Client: The target is a helix-turn-helix domain-containing protein from Actinomycetes, and the binder is a 94-residue minibinder.

Target sequence: MEDYTDDKWITRQELADRYGVPVKTPAEWASKGTGPRYAKFGRHVRYRLSDVIDWERKQFAHDKRDTA

Starting design: SDLDNLSPAEQLMIKETALSIVRSIFNDQLRLHRGDRRLQRRIHRVFRELFARFERQVYAAAVSGLDMLVDRFVARWERRVAEAIAENAREAAQ

How does this design sit on the target?

Consultant: The structures and outcomes here are all computed predictions about the interface, not measurements. The binder's first helix lies across target Phe41, Trp9 and Tyr4, with salt bridges from binder Arg23 to target Asp6 and from binder Asp28 to target Lys8. Its third helix meets the target from Phe41 to His44, where a short loop joins two strands. The second helix touches the target's N-terminal end. Each step is compared with the parent, meaning the best design so far.

Client: The first step is I14R, in the first helix, where Ile14 rests against target Phe41. What happens?

Consultant: The change is predicted to be beneficial, and this variant becomes the parent. Arg14 keeps the contact with Phe41 and adds a hydrogen bond to the backbone of target Lys40. Its long stem probably stands in for isoleucine while its polar tip reaches the strand, although binder Asn27 and Leu30 lose their contacts with target Tyr4 and Asp3.

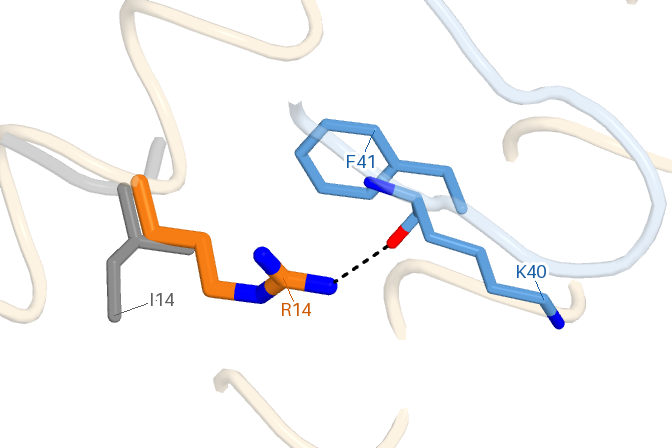
I14R is shown with the old side chain in gray, the new one in orange, and target Lys40 and Phe41 in blue. In every panel, a dashed line is a polar contact in that particular model; the text follows the consensus of the predictions, so the two can differ.

Client: R14I/D67K restores that isoleucine and replaces Asp67 in the third helix, which touches target Phe41 and Gly42 and hydrogen-bonds to the Gly42 backbone.

Consultant: That pair is predicted to be strongly deleterious, with no reliable binding pose. Both changes remove side chains that bond to the target's backbone. The starting design also has Ile14, so suspicion falls on the charge reversal at 67.

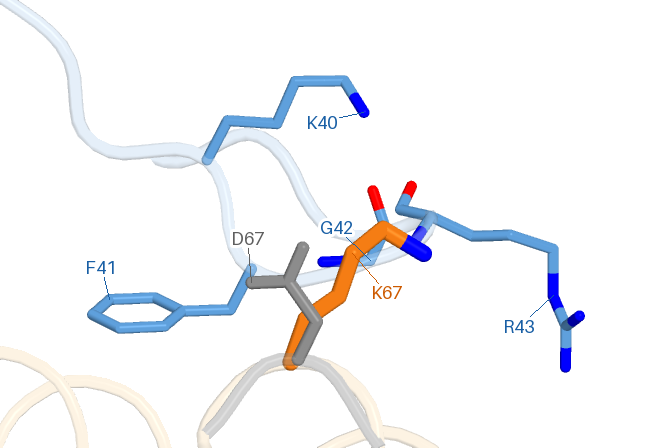
D67K is laid onto the parent's pose beside target Lys40 through Arg43.

Client: What about T17F/S24W in the first helix? Thr17 touches target Trp9 and Phe41, while Ser24 sits against Trp9 and bonds to its backbone.

Consultant: The prediction is strongly deleterious, and the binder cannot be placed with confidence. Large rings may not fit where small residues lie so close to the target, though either change could be responsible.

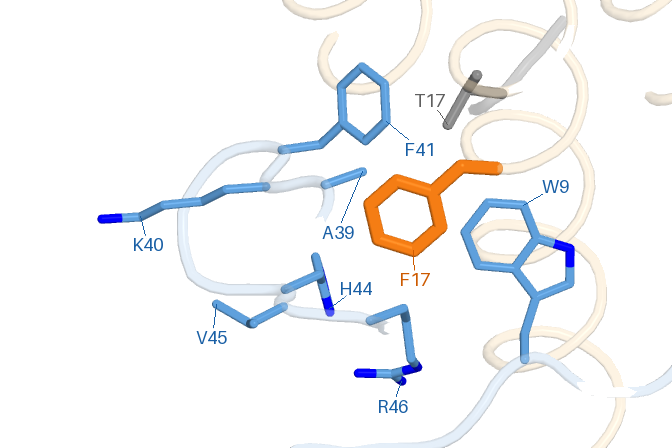
T17F is shown among target residues including Trp9, Phe41 and Arg46.

Client: D67I/V74D alters two third-helix residues: Asp67, bonded to target Gly42, and Val74, which leans on target His44.

Consultant: Together they are predicted to be severely deleterious, leaving no dependable pose. Isoleucine cannot make aspartate's hydrogen bond, and aspartate is a poor substitute for a nonpolar contact, so both are plausible causes.

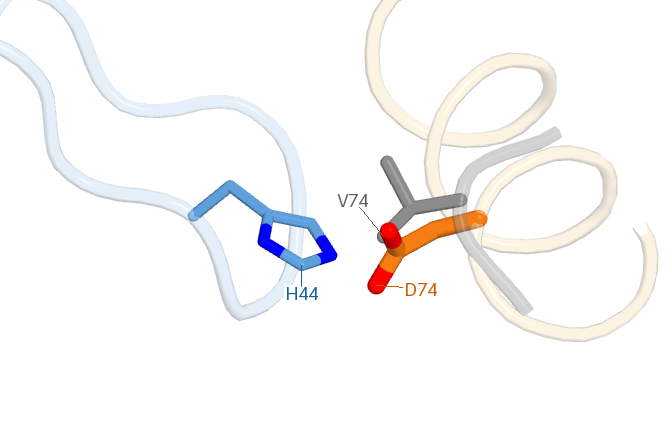
V74D is overlaid on the parent's pose near target His44.

Client: How does S20V/R23Y fare? In the first helix, Ser20 hydrogen-bonds to target Trp9, and Arg23 lies against target Tyr4 and pairs with Asp6.

Consultant: It is predicted to be highly deleterious, and the complex becomes uncertain. Losing the hydroxyl, the positive charge or both may explain it.

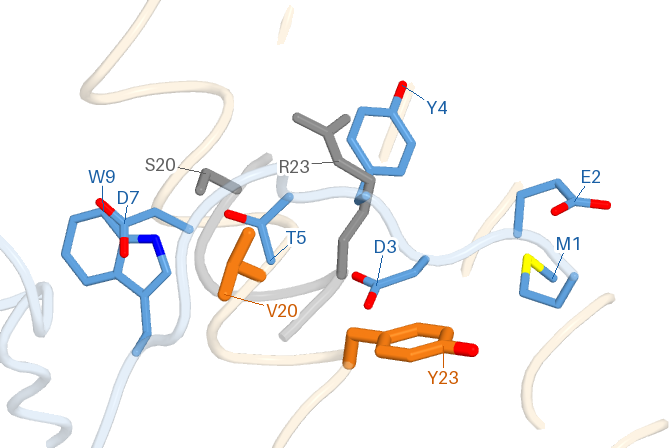
S20V/R23Y is shown with the target's N-terminal residues, including Tyr4, Asp7 and Trp9.

Client: And R23E alone, at the same arginine beside target Tyr4 and Asp6?

Consultant: This change is predicted to be deleterious. Glu23 makes no lasting contact with the target. An acid cannot replace the salt bridge to Asp6, and this acidic stretch of the target probably repels it.

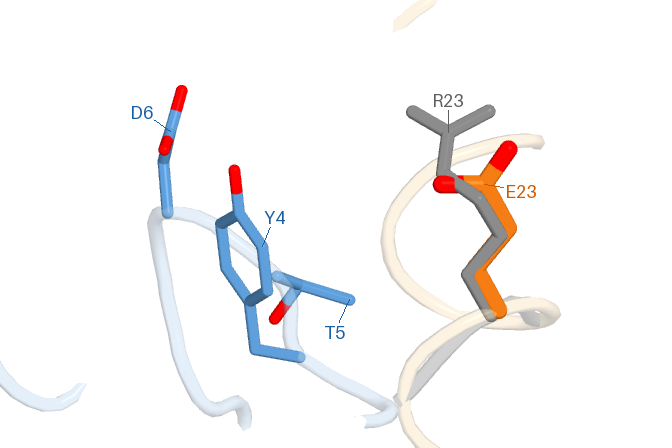
R23E appears beside target Tyr4, Thr5 and Asp6.

Client: R34Q/V74K combines a binder loop residue, Arg34, which has no steady target contact, with Val74, which touches target His44.

Consultant: A strongly deleterious effect is predicted, without a trustworthy pose. Putting a long, charged side chain in place of valine at the interface seems the likelier cause, but the loop change is not tested separately.

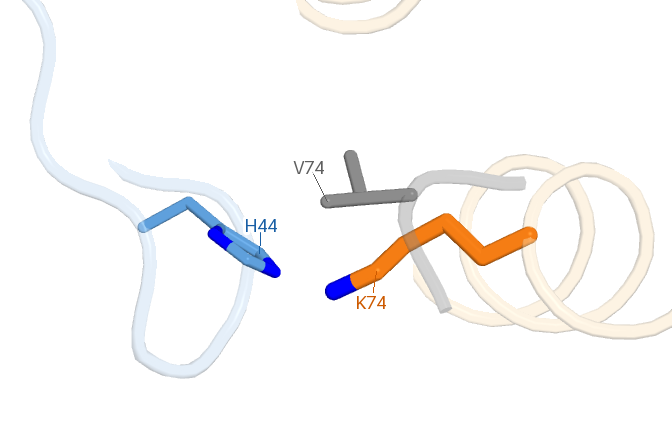
V74K is shown next to target His44.

Client: R34Y/D67V changes that same loop residue along with Asp67, the partner of target Phe41 and Gly42.

Consultant: This is also predicted to be strongly deleterious, and no clear binding arrangement emerges. Variants with lysine, isoleucine and valine at 67 all fare badly. That suggests aspartate's bond to the target loop matters, although each carries a second change.

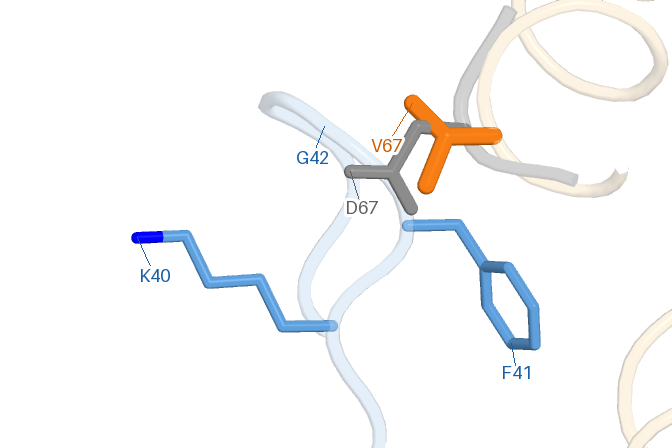
D67V appears with target Lys40, Phe41 and Gly42.

Client: What does L30R do? Leu30, late in the first helix, has no consistent target contact in the parent.

Consultant: It is predicted to be neutral, so the parent keeps leucine. Arg30 only grazes target Glu2, probably too lightly for the opposite charges to help.

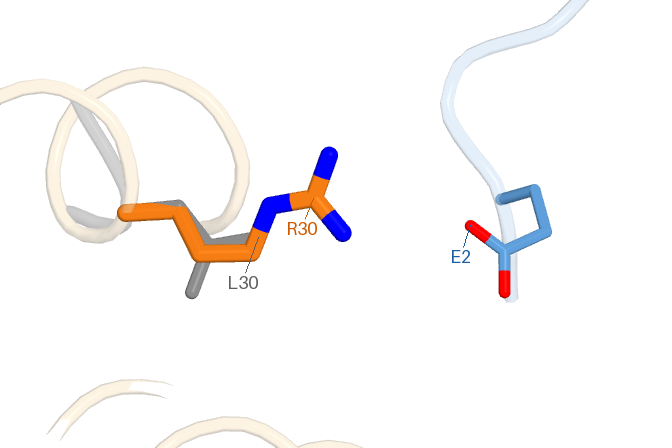
L30R is shown near target Glu2.

Client: R14W replaces the arginine that lies on target Phe41 and bonds to the Lys40 backbone.

Consultant: Tryptophan is predicted to be strongly deleterious here. It still meets Phe41, but the backbone bond is gone, as is binder Asp71's contact with target Gly42. Binder Asn27 regains its bond to target Tyr4, apparently without compensating. With both isoleucine and tryptophan ranking below arginine, this position seems to reward a hydrogen bond in addition to packing.

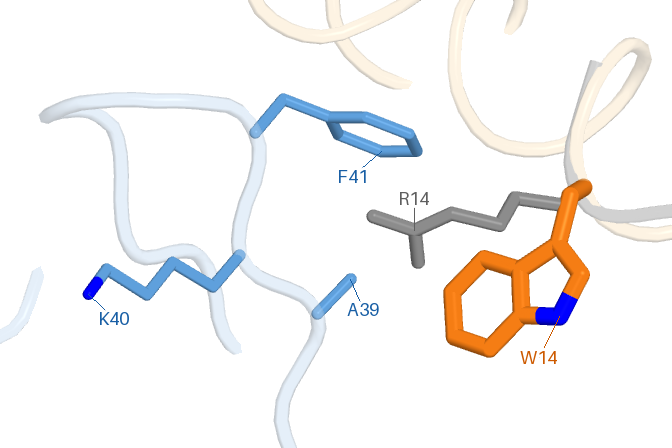
R14W is shown against target Ala39, Lys40 and Phe41.

Client: Then there is R23K/V70I. Arg23 contacts target Tyr4 and Asp6, and Val70, in the third helix, touches target Phe41 and His44.

Consultant: Although both swaps are conservative, the pair is predicted to be severely deleterious, with no convincing pose. Lysine has less reach and fewer hydrogen-bond donors than arginine, and isoleucine is bulkier than valine, but there are no contacts to show which matters.

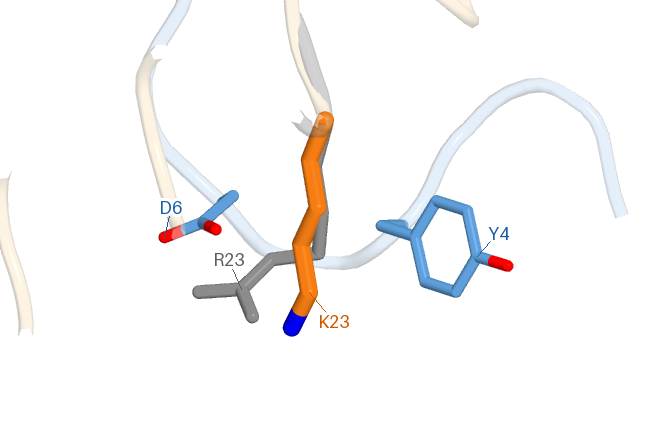
R23K is laid onto the parent's pose by target Tyr4 and Asp6.

Client: What about S24K, at the serine that sits against target Trp9 and bonds to its backbone?

Consultant: On its own it is predicted to be strongly deleterious, and the binder finds no assured placement. Serine bonds at very short range, so lysine probably cannot fit the same space. That reading also fits the earlier pair containing S24W.

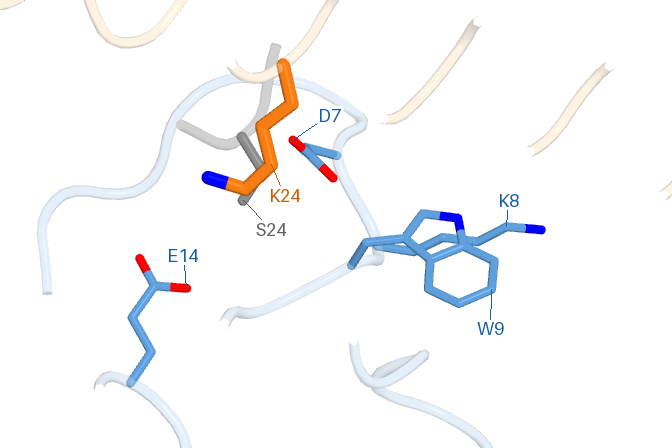
S24K appears among target Asp7, Lys8, Trp9 and Glu14.

Client: M13E changes a first-helix methionine with no steady target contact. How does that come out?

Consultant: It is predicted to be beneficial, and Glu13 joins Arg14 in the parent. The glutamate just brushes target Arg37. Attraction between their charges may help, but so faint a contact does not fully explain the gain.

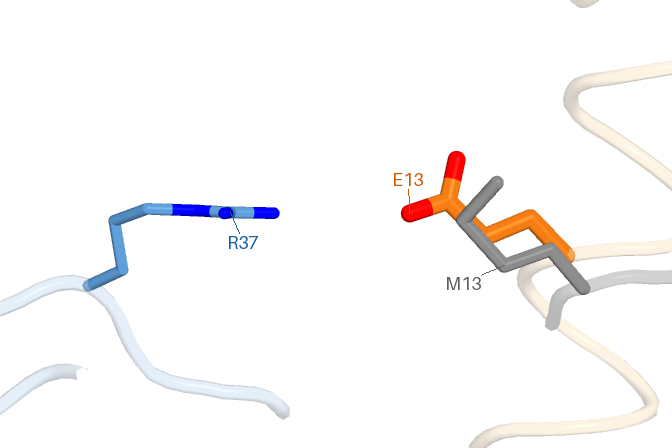
M13E is shown with target Arg37.

Client: D28W replaces the first-helix aspartate that forms a salt bridge with target Lys8.

Consultant: The predicted effect is strongly deleterious. Trp28 finds no stable partner, and binder Asp71 loses touch with target Gly42. The likely cost is giving up a charge pair for a ring that gains no packing.

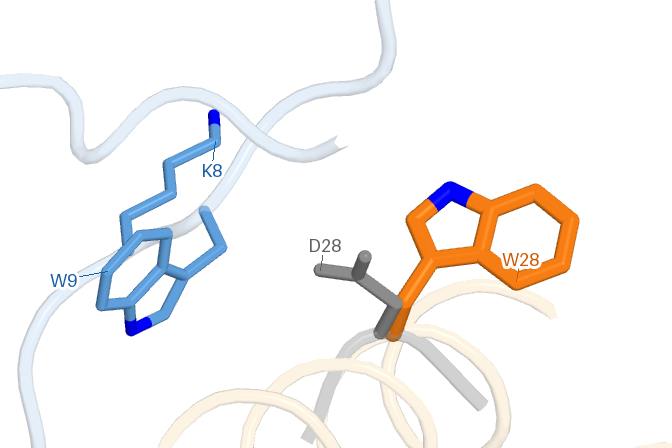
D28W appears beside target Lys8 and Trp9.

Client: And A18K/D71L? Ala18 in the first helix touches target Phe41, while Asp71 in the third touches target Gly42 and bonds to the Arg43 backbone.

Consultant: These are predicted to be highly deleterious together, and the pose is unresolved. Lysine may crowd Phe41, and leucine's side chain cannot hydrogen-bond to the loop. Their effects cannot be separated.

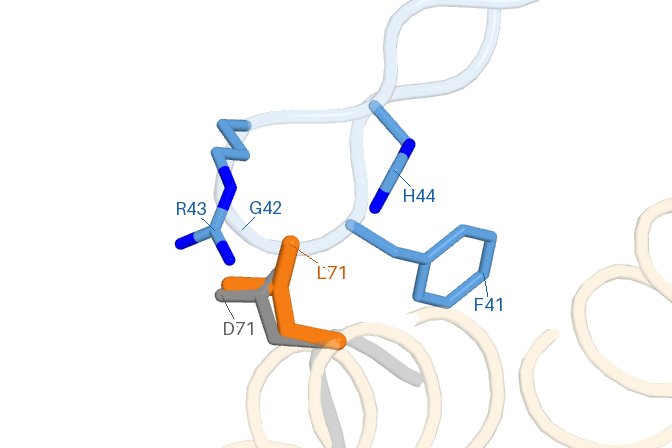
D71L is overlaid on the parent's pose along target Phe41 through His44.

Client: S20E/D71F changes that same Asp71, plus Ser20 with its hydrogen bond to target Trp9.

Consultant: Again the prediction is strongly deleterious, with no reliable complex. Both changes put larger side chains at close polar contacts, so crowding or lost hydrogen bonds could be at work at either site.

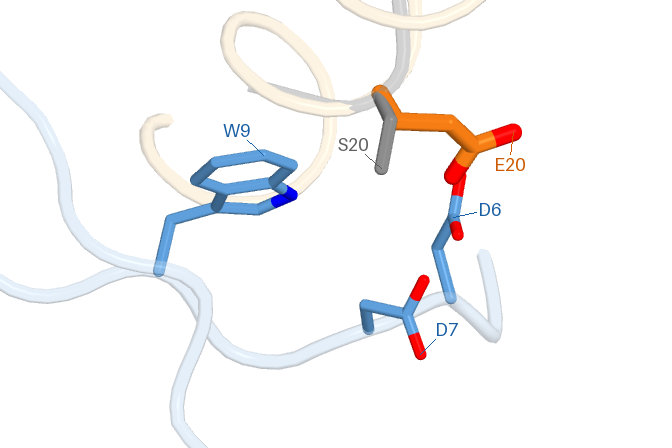
S20E is laid onto the parent's pose near target Asp6, Asp7 and Trp9.

Client: What happens with F26A/V70Y? Phe26 in the first helix rests on target Tyr4, and Val70 touches target Phe41 in this parent.

Consultant: The pair is predicted to be beneficial, and both changes enter the parent. Ala26 still touches Tyr4, while Tyr70 lies against target Phe41 and His44. Binder Ser20 gains a hydrogen bond to target Asp7, binder Arg23 reaches target Thr5, and binder Asn27 bonds to the backbone of target Asp3. Meanwhile, binder Asp71 lets go of target Gly42 and Arg43. The tyrosine ring may cover the two strands better, and alanine may let the target's N-terminal stretch settle closer, but neither can take the credit alone.

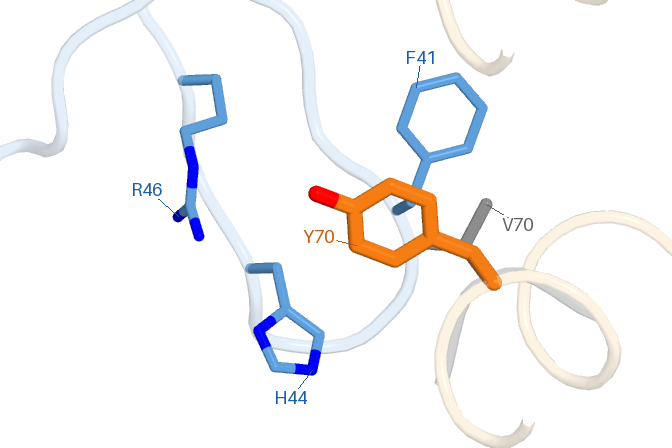
V70Y is shown with target Phe41, His44 and Arg46.

Client: Y70I then replaces that tyrosine against target Phe41 and His44.

Consultant: That is predicted to be deleterious. Ile70 touches the same residues, while binder Asn27 trades its bond to target Asp3 for contact with Tyr4. A broad, flat ring probably suits this aromatic surface better than a branched side chain, which supports a role for Tyr70 in the previous gain.

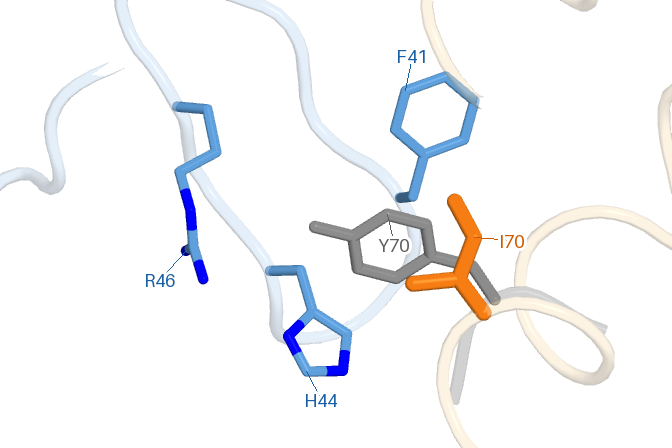
Y70I is shown with target Phe41, His44 and Arg46.

Client: And S20W? Ser20 now hydrogen-bonds to target Asp7 and Trp9.

Consultant: It is predicted to be strongly deleterious. Trp20 presses against target Thr5, Asp7 and Trp9 but makes neither hydrogen bond. Binder Thr17 and Ile21 lose Trp9, and binder Arg14 loses its bond to target Lys40. New contacts appear, including a salt bridge from binder Glu13 to target Arg37, yet the bulky ring seems to shift the helix out of its favored seat.

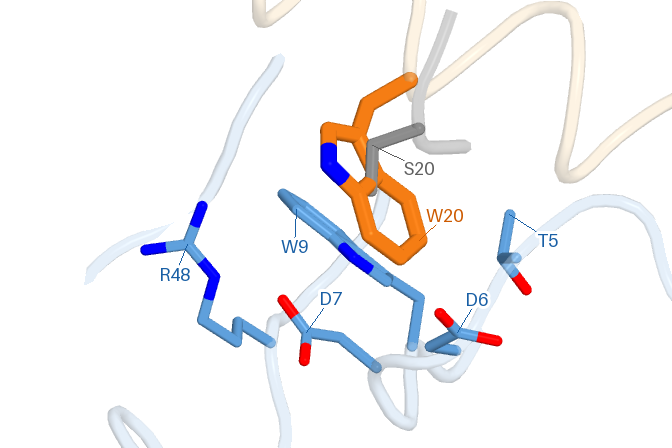
S20W appears among target Thr5, Asp6, Asp7, Trp9 and Arg48.

Client: Which design ranks best overall?

Consultant: The one carrying M13E/I14R/F26A/V70Y. It is predicted to be far better than the start, and its interface is modelled with confidence.

Final design: SDLDNLSPAEQLERKETALSIVRSIANDQLRLHRGDRRLQRRIHRVFRELFARFERQVYAAAVSGLDMLYDRFVARWERRVAEAIAENAREAAQ

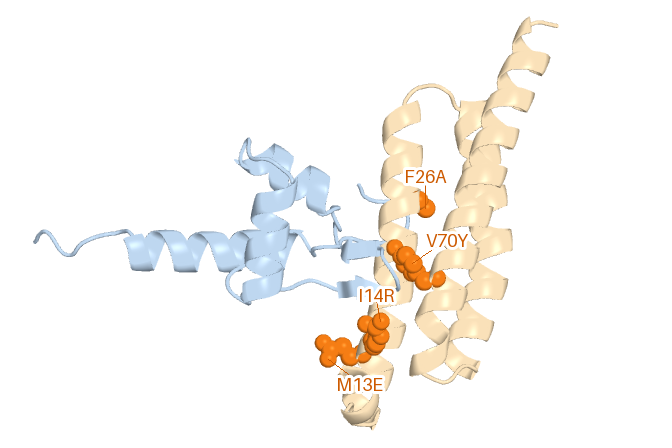
The whole final complex shows the target in pale blue and the binder in pale orange, with the side chains of M13E/I14R/F26A/V70Y as orange spheres.

Client: So what does this target want from a binder?

Consultant: The predictions favor close packing around its aromatic residues, bordered by well-placed polar groups. Binder Thr17, Ala18, Ile21 and Leu66 cover the surface formed by target Trp9 and Phe41. An aromatic ring at binder position 70 spans target Phe41 and His44, with nonpolar Val74 alongside. Next to target Trp9, small hydrogen-bonding side chains are favored, namely the serines at 20 and 24.

Around that core, the predictions favor arginine at 14 for the backbone of target Lys40 and aspartate at 28 for target Lys8. They also favor arginine at 23, which in the final design lies on target Tyr4 and Thr5 without its earlier salt bridge. The aspartates at 67 and 71, bonded to target Gly42 and His44, look worth keeping, though that evidence comes from paired changes. Glutamate is preferred to methionine at 13, and alanine suffices at 26.

The changes to avoid are bulk at 20 or 24, an acid at 23, and hydrophobic replacements that give up the hydrogen bond at 14 or the salt bridge at 28.